User: What surface does this 67-residue minibinder cover on its target, a DUF6508 domain-containing protein from Corynebacterium?

Target: MMRDDLASLIDDLRQHAGPWEVPAARALTFLEEHGPGPADWPTWETGAELYATLTPERVSTLDQETTLLLLSGLAREEEHRQGSWVAMFESGRGTWLFERWLELAR

Starting binder: MTEEEKLANDYLFLVLIYPEGGGLDKKDLEDLKIARDYYKANPEKFPTEKHYERVIKLFDKQIKRLE

In silico complex, binder last:
């Protein structure tokens, strides 16, 4: 059930052309329903270089915990930096991370 | 979590993912200072002294850049 809905979301993200507000909002709703709760960032020792060097190749090496924590934090970023969540999808990084989530949910 | 702790937690994530400052700007400056001071007062929240020192350096770097 969750995996089918995630796969459907990813199909939309991959095929989307045009403004990203709607598909990004769908992705956020999915994360809120199925993702982790608030993260405890003081214990997260590996974060600093992960996002700065994020490529599709680097994404392919992420484990489930890291992928979901990153998404959770990026969703929190929106509370402080309006528009950041949409921008993540505009850059393609949102699709990469949700695709990784599906791969790890197998 | 208190409001101060939530703010600090959010900004810790942001300094970790934007170590060179790309996602942070001058409107974040006051909150960055609040978050840094929170963690200076609560160093026991970190699993190691090394990680604590790294985090404080990241905050200080962004604060200096944005001042």
């Amino acid at each position: 059930m969750m995996r089918d809905d995630l796969a459907s979301l990813i199909d939309d993200l991959r095929q989307h052309a045009g403004p990203w507000e709607v598909p990004a909002a769908r992705a956020l709703t999915f994360l809120e329903e199925h993702g982790p709760g608030p993260a405890d960032w003081p214990t997260w020792e590996t974060g600093a270089e992960l996002y700065a060097t994020l490529t599709p190749e680097r994404v392919s090496t992420l484990d489930q915990e890291t992928t979901l924590l990153l998404l959770s934090g990026l969703a929190r970023e929106e509370e402080h930096r309006q528009g950041s969540w949409v921008a993540m999808f505009e850059s393609g990084r949102g699709t990469w991370l949700f695709e990784r989530w599906l791969e790890l949910a197998r | 979590m208190t409001e101060e702790e939530k703010l600090a937690n959010d900004y810790l994530f942001l300094v970790l993912i934007y170590p060179e400052g790309g996602g942070l700007d001058k409107k974040d400056l006051e909150d960055l200072k609040i978050a840094r001071d929170y963690y200076k007062a609560n160093p026991e929240k970190f699993p190691t002294e090394k990680h604590y020192e790294r985090v404080i350096k990241l905050f200080d770097k962004q604060i200096k850049r944005l001042e």

Advisor: It covers a mostly helical patch, where the target's W41, W44, Y51, L70 and L74 lie beside the polar R76, E77 and H80. All structures and outcomes here are computed predictions rather than measurements.

User: In the binder's first helix, D10 forms a salt bridge with target R76, L12 touches W41 and P42, and F13 meets W41, W44, L70, G73 and L74. Does D10K+L12M+F13H compromise binding?

Advisor: Yes, predicted binding drops sharply, with no reliable pose. Lysine may repel R76 and histidine may be too polar, but their effects aren't separated.

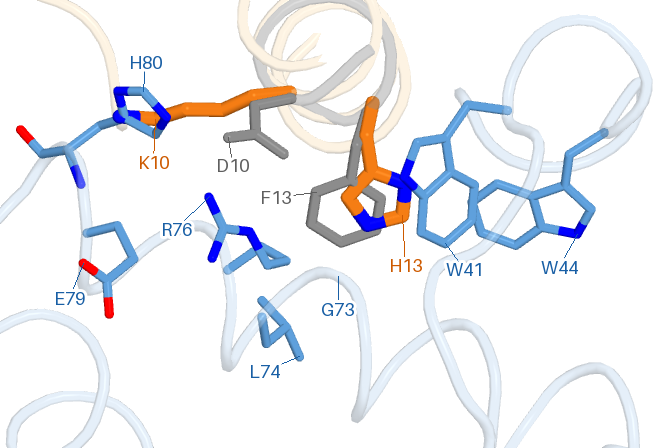
F13H and D10K are overlaid on the earlier pose near target W41 and R76, with old side chains gray, new ones orange and target residues blue. The close-ups each come from a single predicted structure, whose polar contacts are dashed; some don't hold up in repeat predictions, and the text doesn't count them.

User: Binder loop residue P19 grazes target A48, while D25 makes no steady contact. Claim: L12F+P19R+D25N binds better than the starting design. Agree or disagree?

Advisor: Disagree; it is predicted to bind far worse. Its placement is uncertain, though phenylalanine might crowd target W41 and P42.

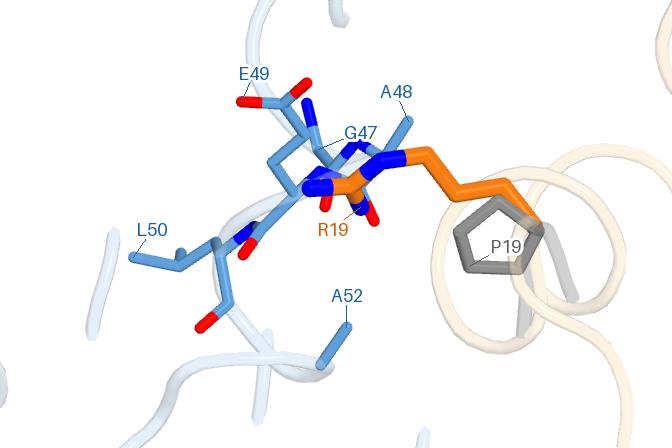
P19R is overlaid on the earlier pose near target A48 and E49.

User: Is F13L alone, at that hydrophobic patch, better, worse or the same?

Advisor: Much worse, as modelled. No dependable pose emerges, perhaps because leucine leaves some of the ring's space empty.

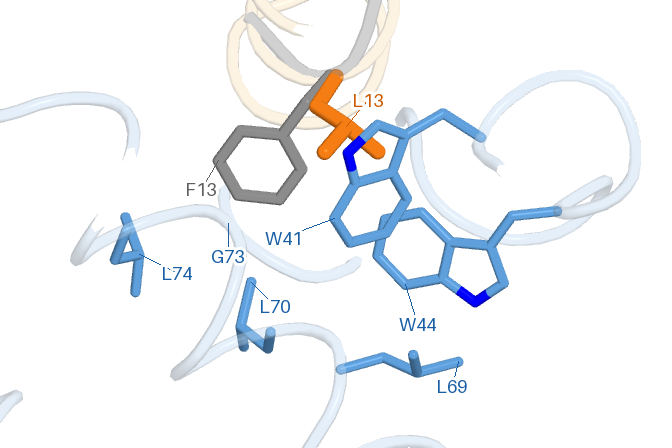
F13L is overlaid on the earlier pose near target W41, W44 and L74.

User: Binder D10 also hydrogen-bonds to target H80. Would D10M strengthen the grip?

Advisor: No, the predicted grip weakens greatly, without a settled pose. Methionine cannot pair with R76's charge, which probably matters.

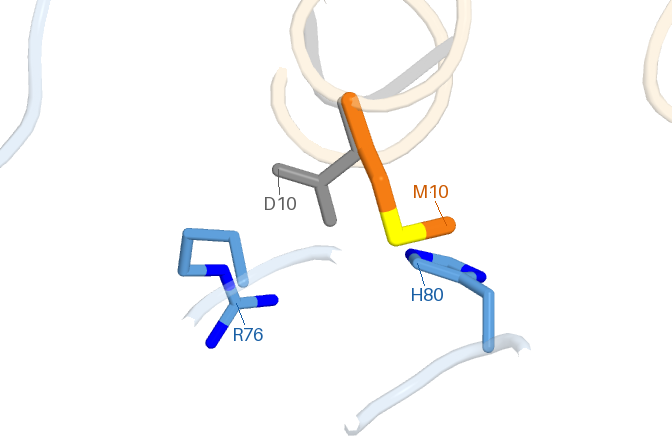
D10M is overlaid on the earlier pose near target R76 and H80.

User: I17, ending the binder's first helix, touches target W44 and Y51. What would you expect from I17M?

Advisor: Expect stronger binding, making this the running best. M17 reaches target L70, although binder F13 loses W44. A flexible, unbranched chain may fit this hydrophobic surface more easily.

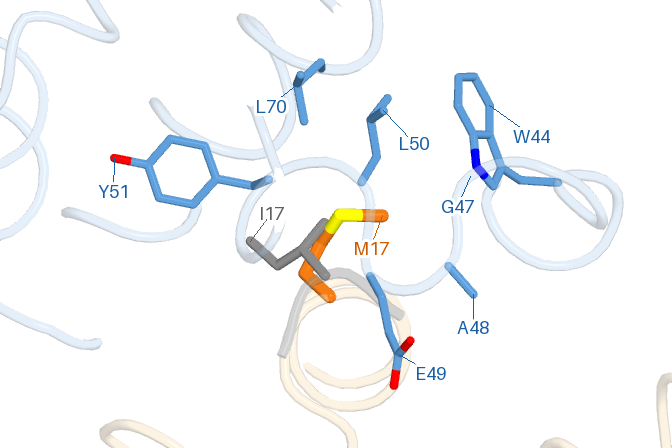
I17M is shown with target W44, Y51 and L70.

User: Binder F13 still touches W41, L70, G73 and L74. Does F13L compromise this running best?

Advisor: Yes, severely, in the prediction. The pose is again unresolved, so M17 apparently cannot compensate for the missing ring.

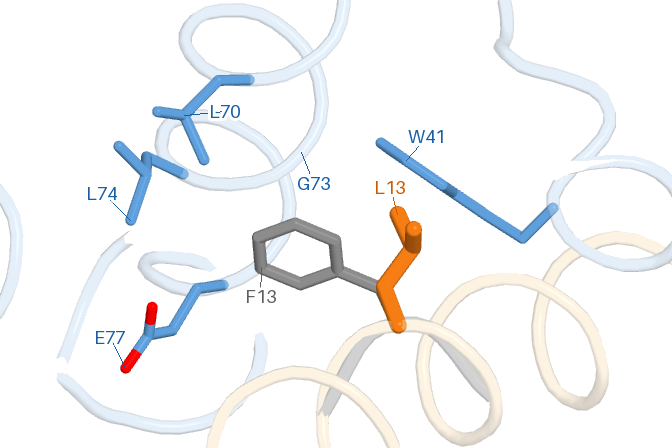
F13L is overlaid on the earlier pose near target W41, L70 and L74.

User: Binder L12 rests against W41 and P42. Claim: L12V binds better. Agree or disagree?

Advisor: Disagree; predicted binding is about equal, so L12 stays. Valine seems large enough to keep both contacts, while binder F13 regains W44 and M17 adds W44 and A48.

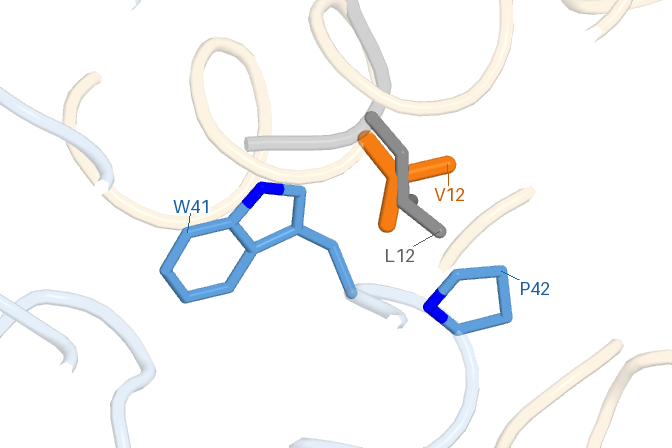
L12V is shown with target W41 and P42.

User: On the same helix as F13, binder K6 has no steady contact and L16 brushes W41, W44 and A48. Is K6R+F13L+L16F better, worse or the same?

Advisor: Far worse, by prediction. With no trustworthy pose, contacts cannot identify the cause.

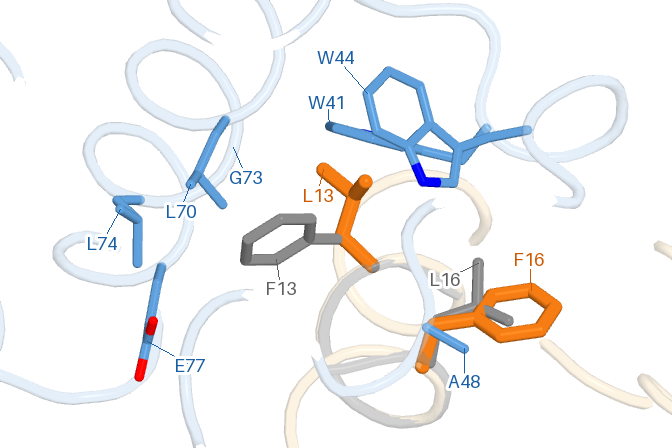
F13L and L16F are overlaid on the earlier pose near target W41, W44 and A48.

User: Binder L12, F13 and L16 all border target W41. Would L12V+F13L+L16F strengthen the grip?

Advisor: Yes, predicted binding strengthens, and all three substitutions join the running best. V12 keeps W41 and P42, L13 meets W41, Y51, G73 and R76, and F16 covers W44, G47 and A48. Binder M17 gains G73 and L74, and L14 gains H80. This differs from the previous step only in having V12 and retaining K6, suggesting that valine makes room for the new packing.

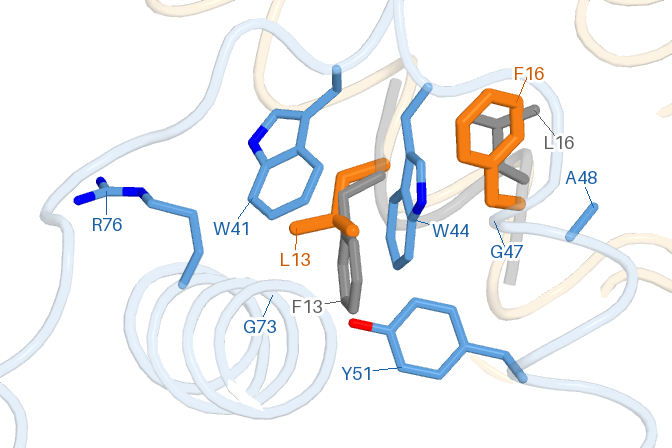
F13L and L16F are shown with target W41, W44, A48 and Y51.

User: Binder N9 hydrogen-bonds to the backbone of target A39 and W41. In the binder's loops, G23's backbone bonds to R81 and P47 touches T43 and E45. What would you expect from N9D+G23I+P47V?

Advisor: Expect much weaker binding, with no clear pose. Aspartate lacks asparagine's hydrogen-bond donor, and replacing glycine or proline may reshape the loops; any could contribute.

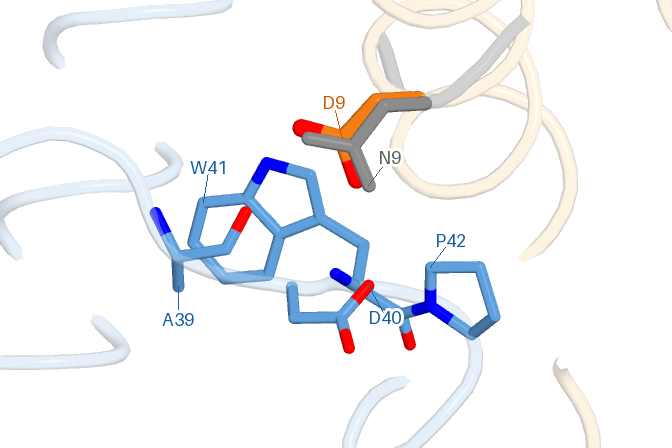
N9D is overlaid on the earlier pose near target A39, D40 and W41.

User: Y11, in the binder's first helix, only skims target H80. Does Y11I compromise binding?

Advisor: Yes, the computed loss is large. Isoleucine skims H80 too, so the contacts don't explain it.

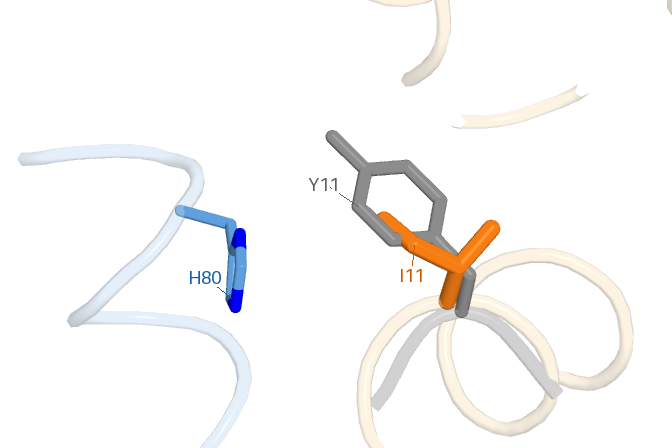
Y11I is shown with target H80.

User: Binder D10 still engages R76 and H80. Claim: D10M improves the current running best. Agree or disagree?

Advisor: Disagree; predicted binding is far worse, and placement unreliable. The salt bridge seems important with either packing arrangement.

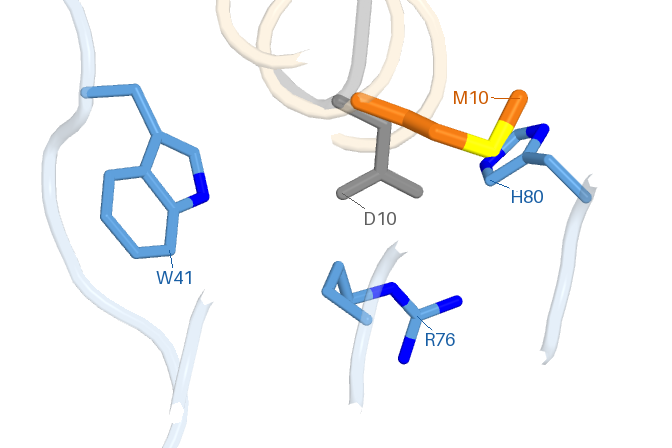
D10M is overlaid on the earlier pose near target W41, R76 and H80.

User: Back at binder Y11, beside H80, is Y11S better, worse or the same?

Advisor: Better, as predicted, and it carries forward. Serine makes no steady target contact. Binder G23's backbone gains a hydrogen bond to H80, while D10 loses H80 and R54 loses its bond to E45. A small polar residue may let the neighbors settle differently, as isoleucine might not.

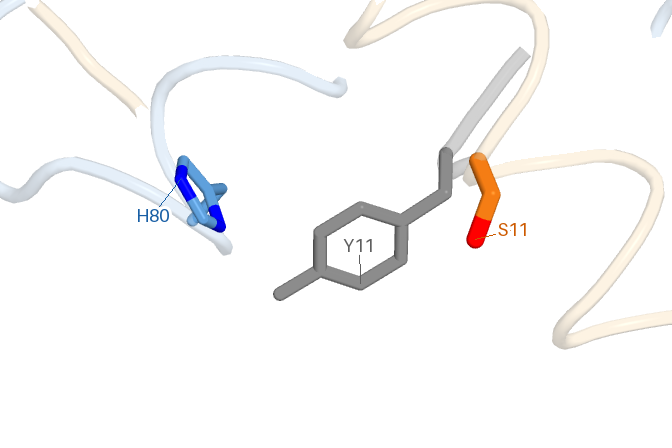
Y11S is shown with target H80.

User: Binder L14 touches H80, F16 covers W44, G47 and A48, and third-helix H51 bonds to P42's backbone. Would L14T+F16W+H51L strengthen the grip?

Advisor: No, the modelled grip is much weaker, without a convincing pose. Reduced packing, an oversized ring or the missing hydrogen bond could each be responsible.

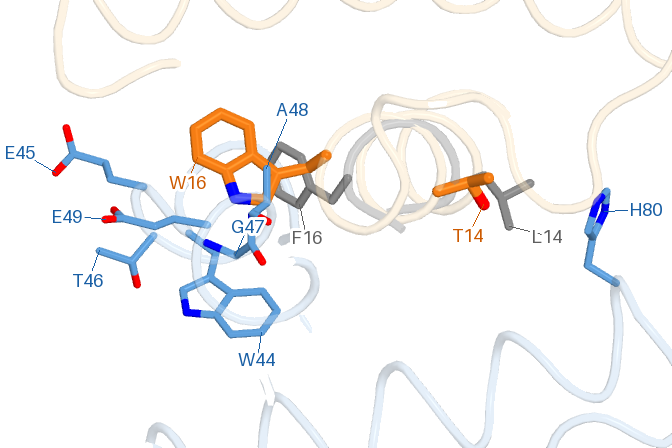
F16W and L14T are overlaid on the earlier pose near target W44, A48 and H80.

User: What would you expect from F16L, removing the binder's ring over W44, G47 and A48?

Advisor: Expect far weaker binding. Leucine keeps only A48; binder L13 loses Y51 and M17 loses G73 and L74, although Y18 gains a bond to R81. The ring probably supports its neighbors' packing.

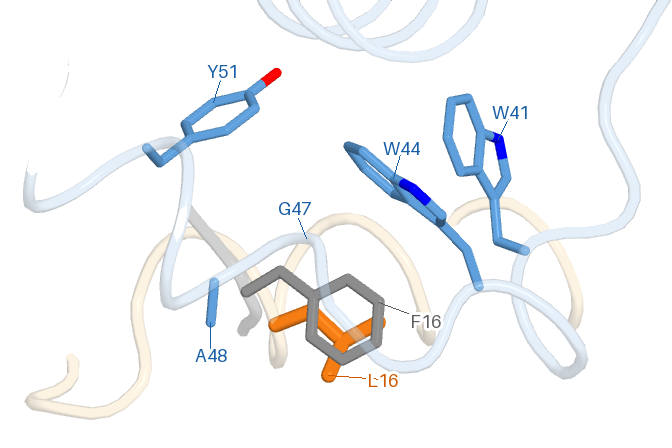
F16L is shown with target W44, G47 and A48.

User: Binder L13 contacts W41, Y51, G73 and R76. Does reverting it with L13F compromise binding?

Advisor: Yes, predicted binding falls steeply. Phenylalanine touches W41, W44, G73 and L74, and binder D10 regains H80, but M17 loses G73 and E77, and G23 loses H80. The ring that suited the earlier designs may compete for space once F16 is present.

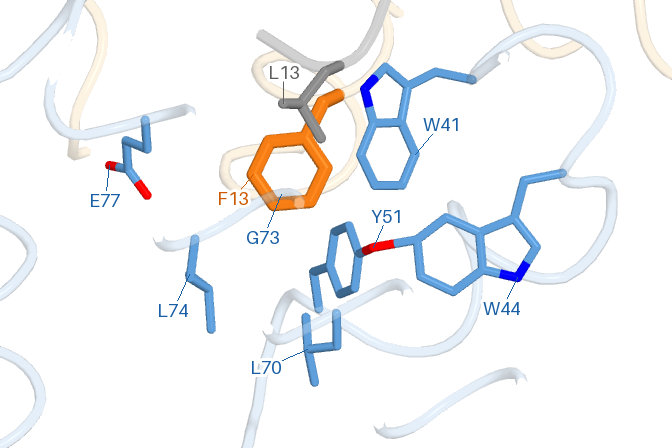
L13F is shown with target W41, W44, G73 and L74.

User: Binder V12 sits against W41 and P42. Claim: V12L binds better. Agree or disagree?

Advisor: Disagree; it is predicted to bind much worse. Leucine keeps both contacts, but the binder shifts, N9 loses its bonds to the target backbone, and D10 no longer packs against R76. Bulk tolerated alongside F13 and L16 seems excessive alongside L13 and F16.

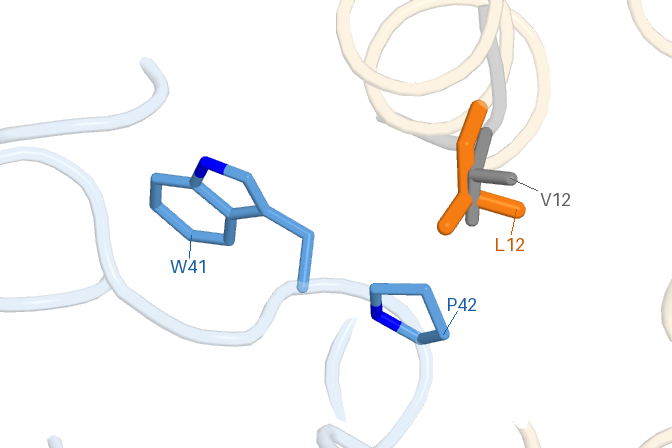
V12L is shown with target W41 and P42.

User: Which design is best overall?

Advisor: The one carrying Y11S+L12V+F13L+L16F+I17M, which has a confidently modelled interface and far better predicted binding than the start.

Final binder: MTEEEKLANDSVLLVFMYPEGGGLDKKDLEDLKIARDYYKANPEKFPTEKHYERVIKLFDKQIKRLE

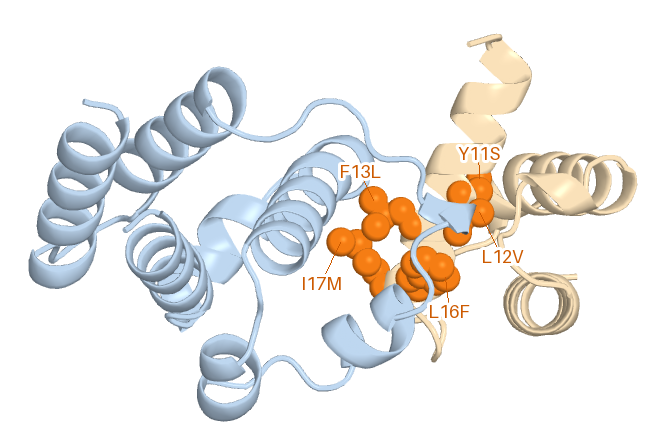
The final complex shows the target in pale blue, the binder in pale orange and the changed side chains as orange spheres.

User: What does this target want from a binder?

Advisor: The predictions favor a first helix whose hydrophobic side chains fit as a set: small V12 against target W41 and P42, aliphatic L13 by W41 and Y51, aromatic F16 over W44, G47 and A48, and flexible M17 reaching Y51 and L74.

Around that core, they favor acidic D10 facing target R76 and small, polar serine at binder position 11. The best design also keeps L14 against H80 and hydrogen bonds from N9 and H51 to the target backbone, Y18 to E77, and G23 to H80, though no step isolates these.

They disfavor removing the charge at position 10, placing isoleucine at 11, or reverting 12, 13 or 16 individually, since the preferred size at each appears to depend on its neighbors.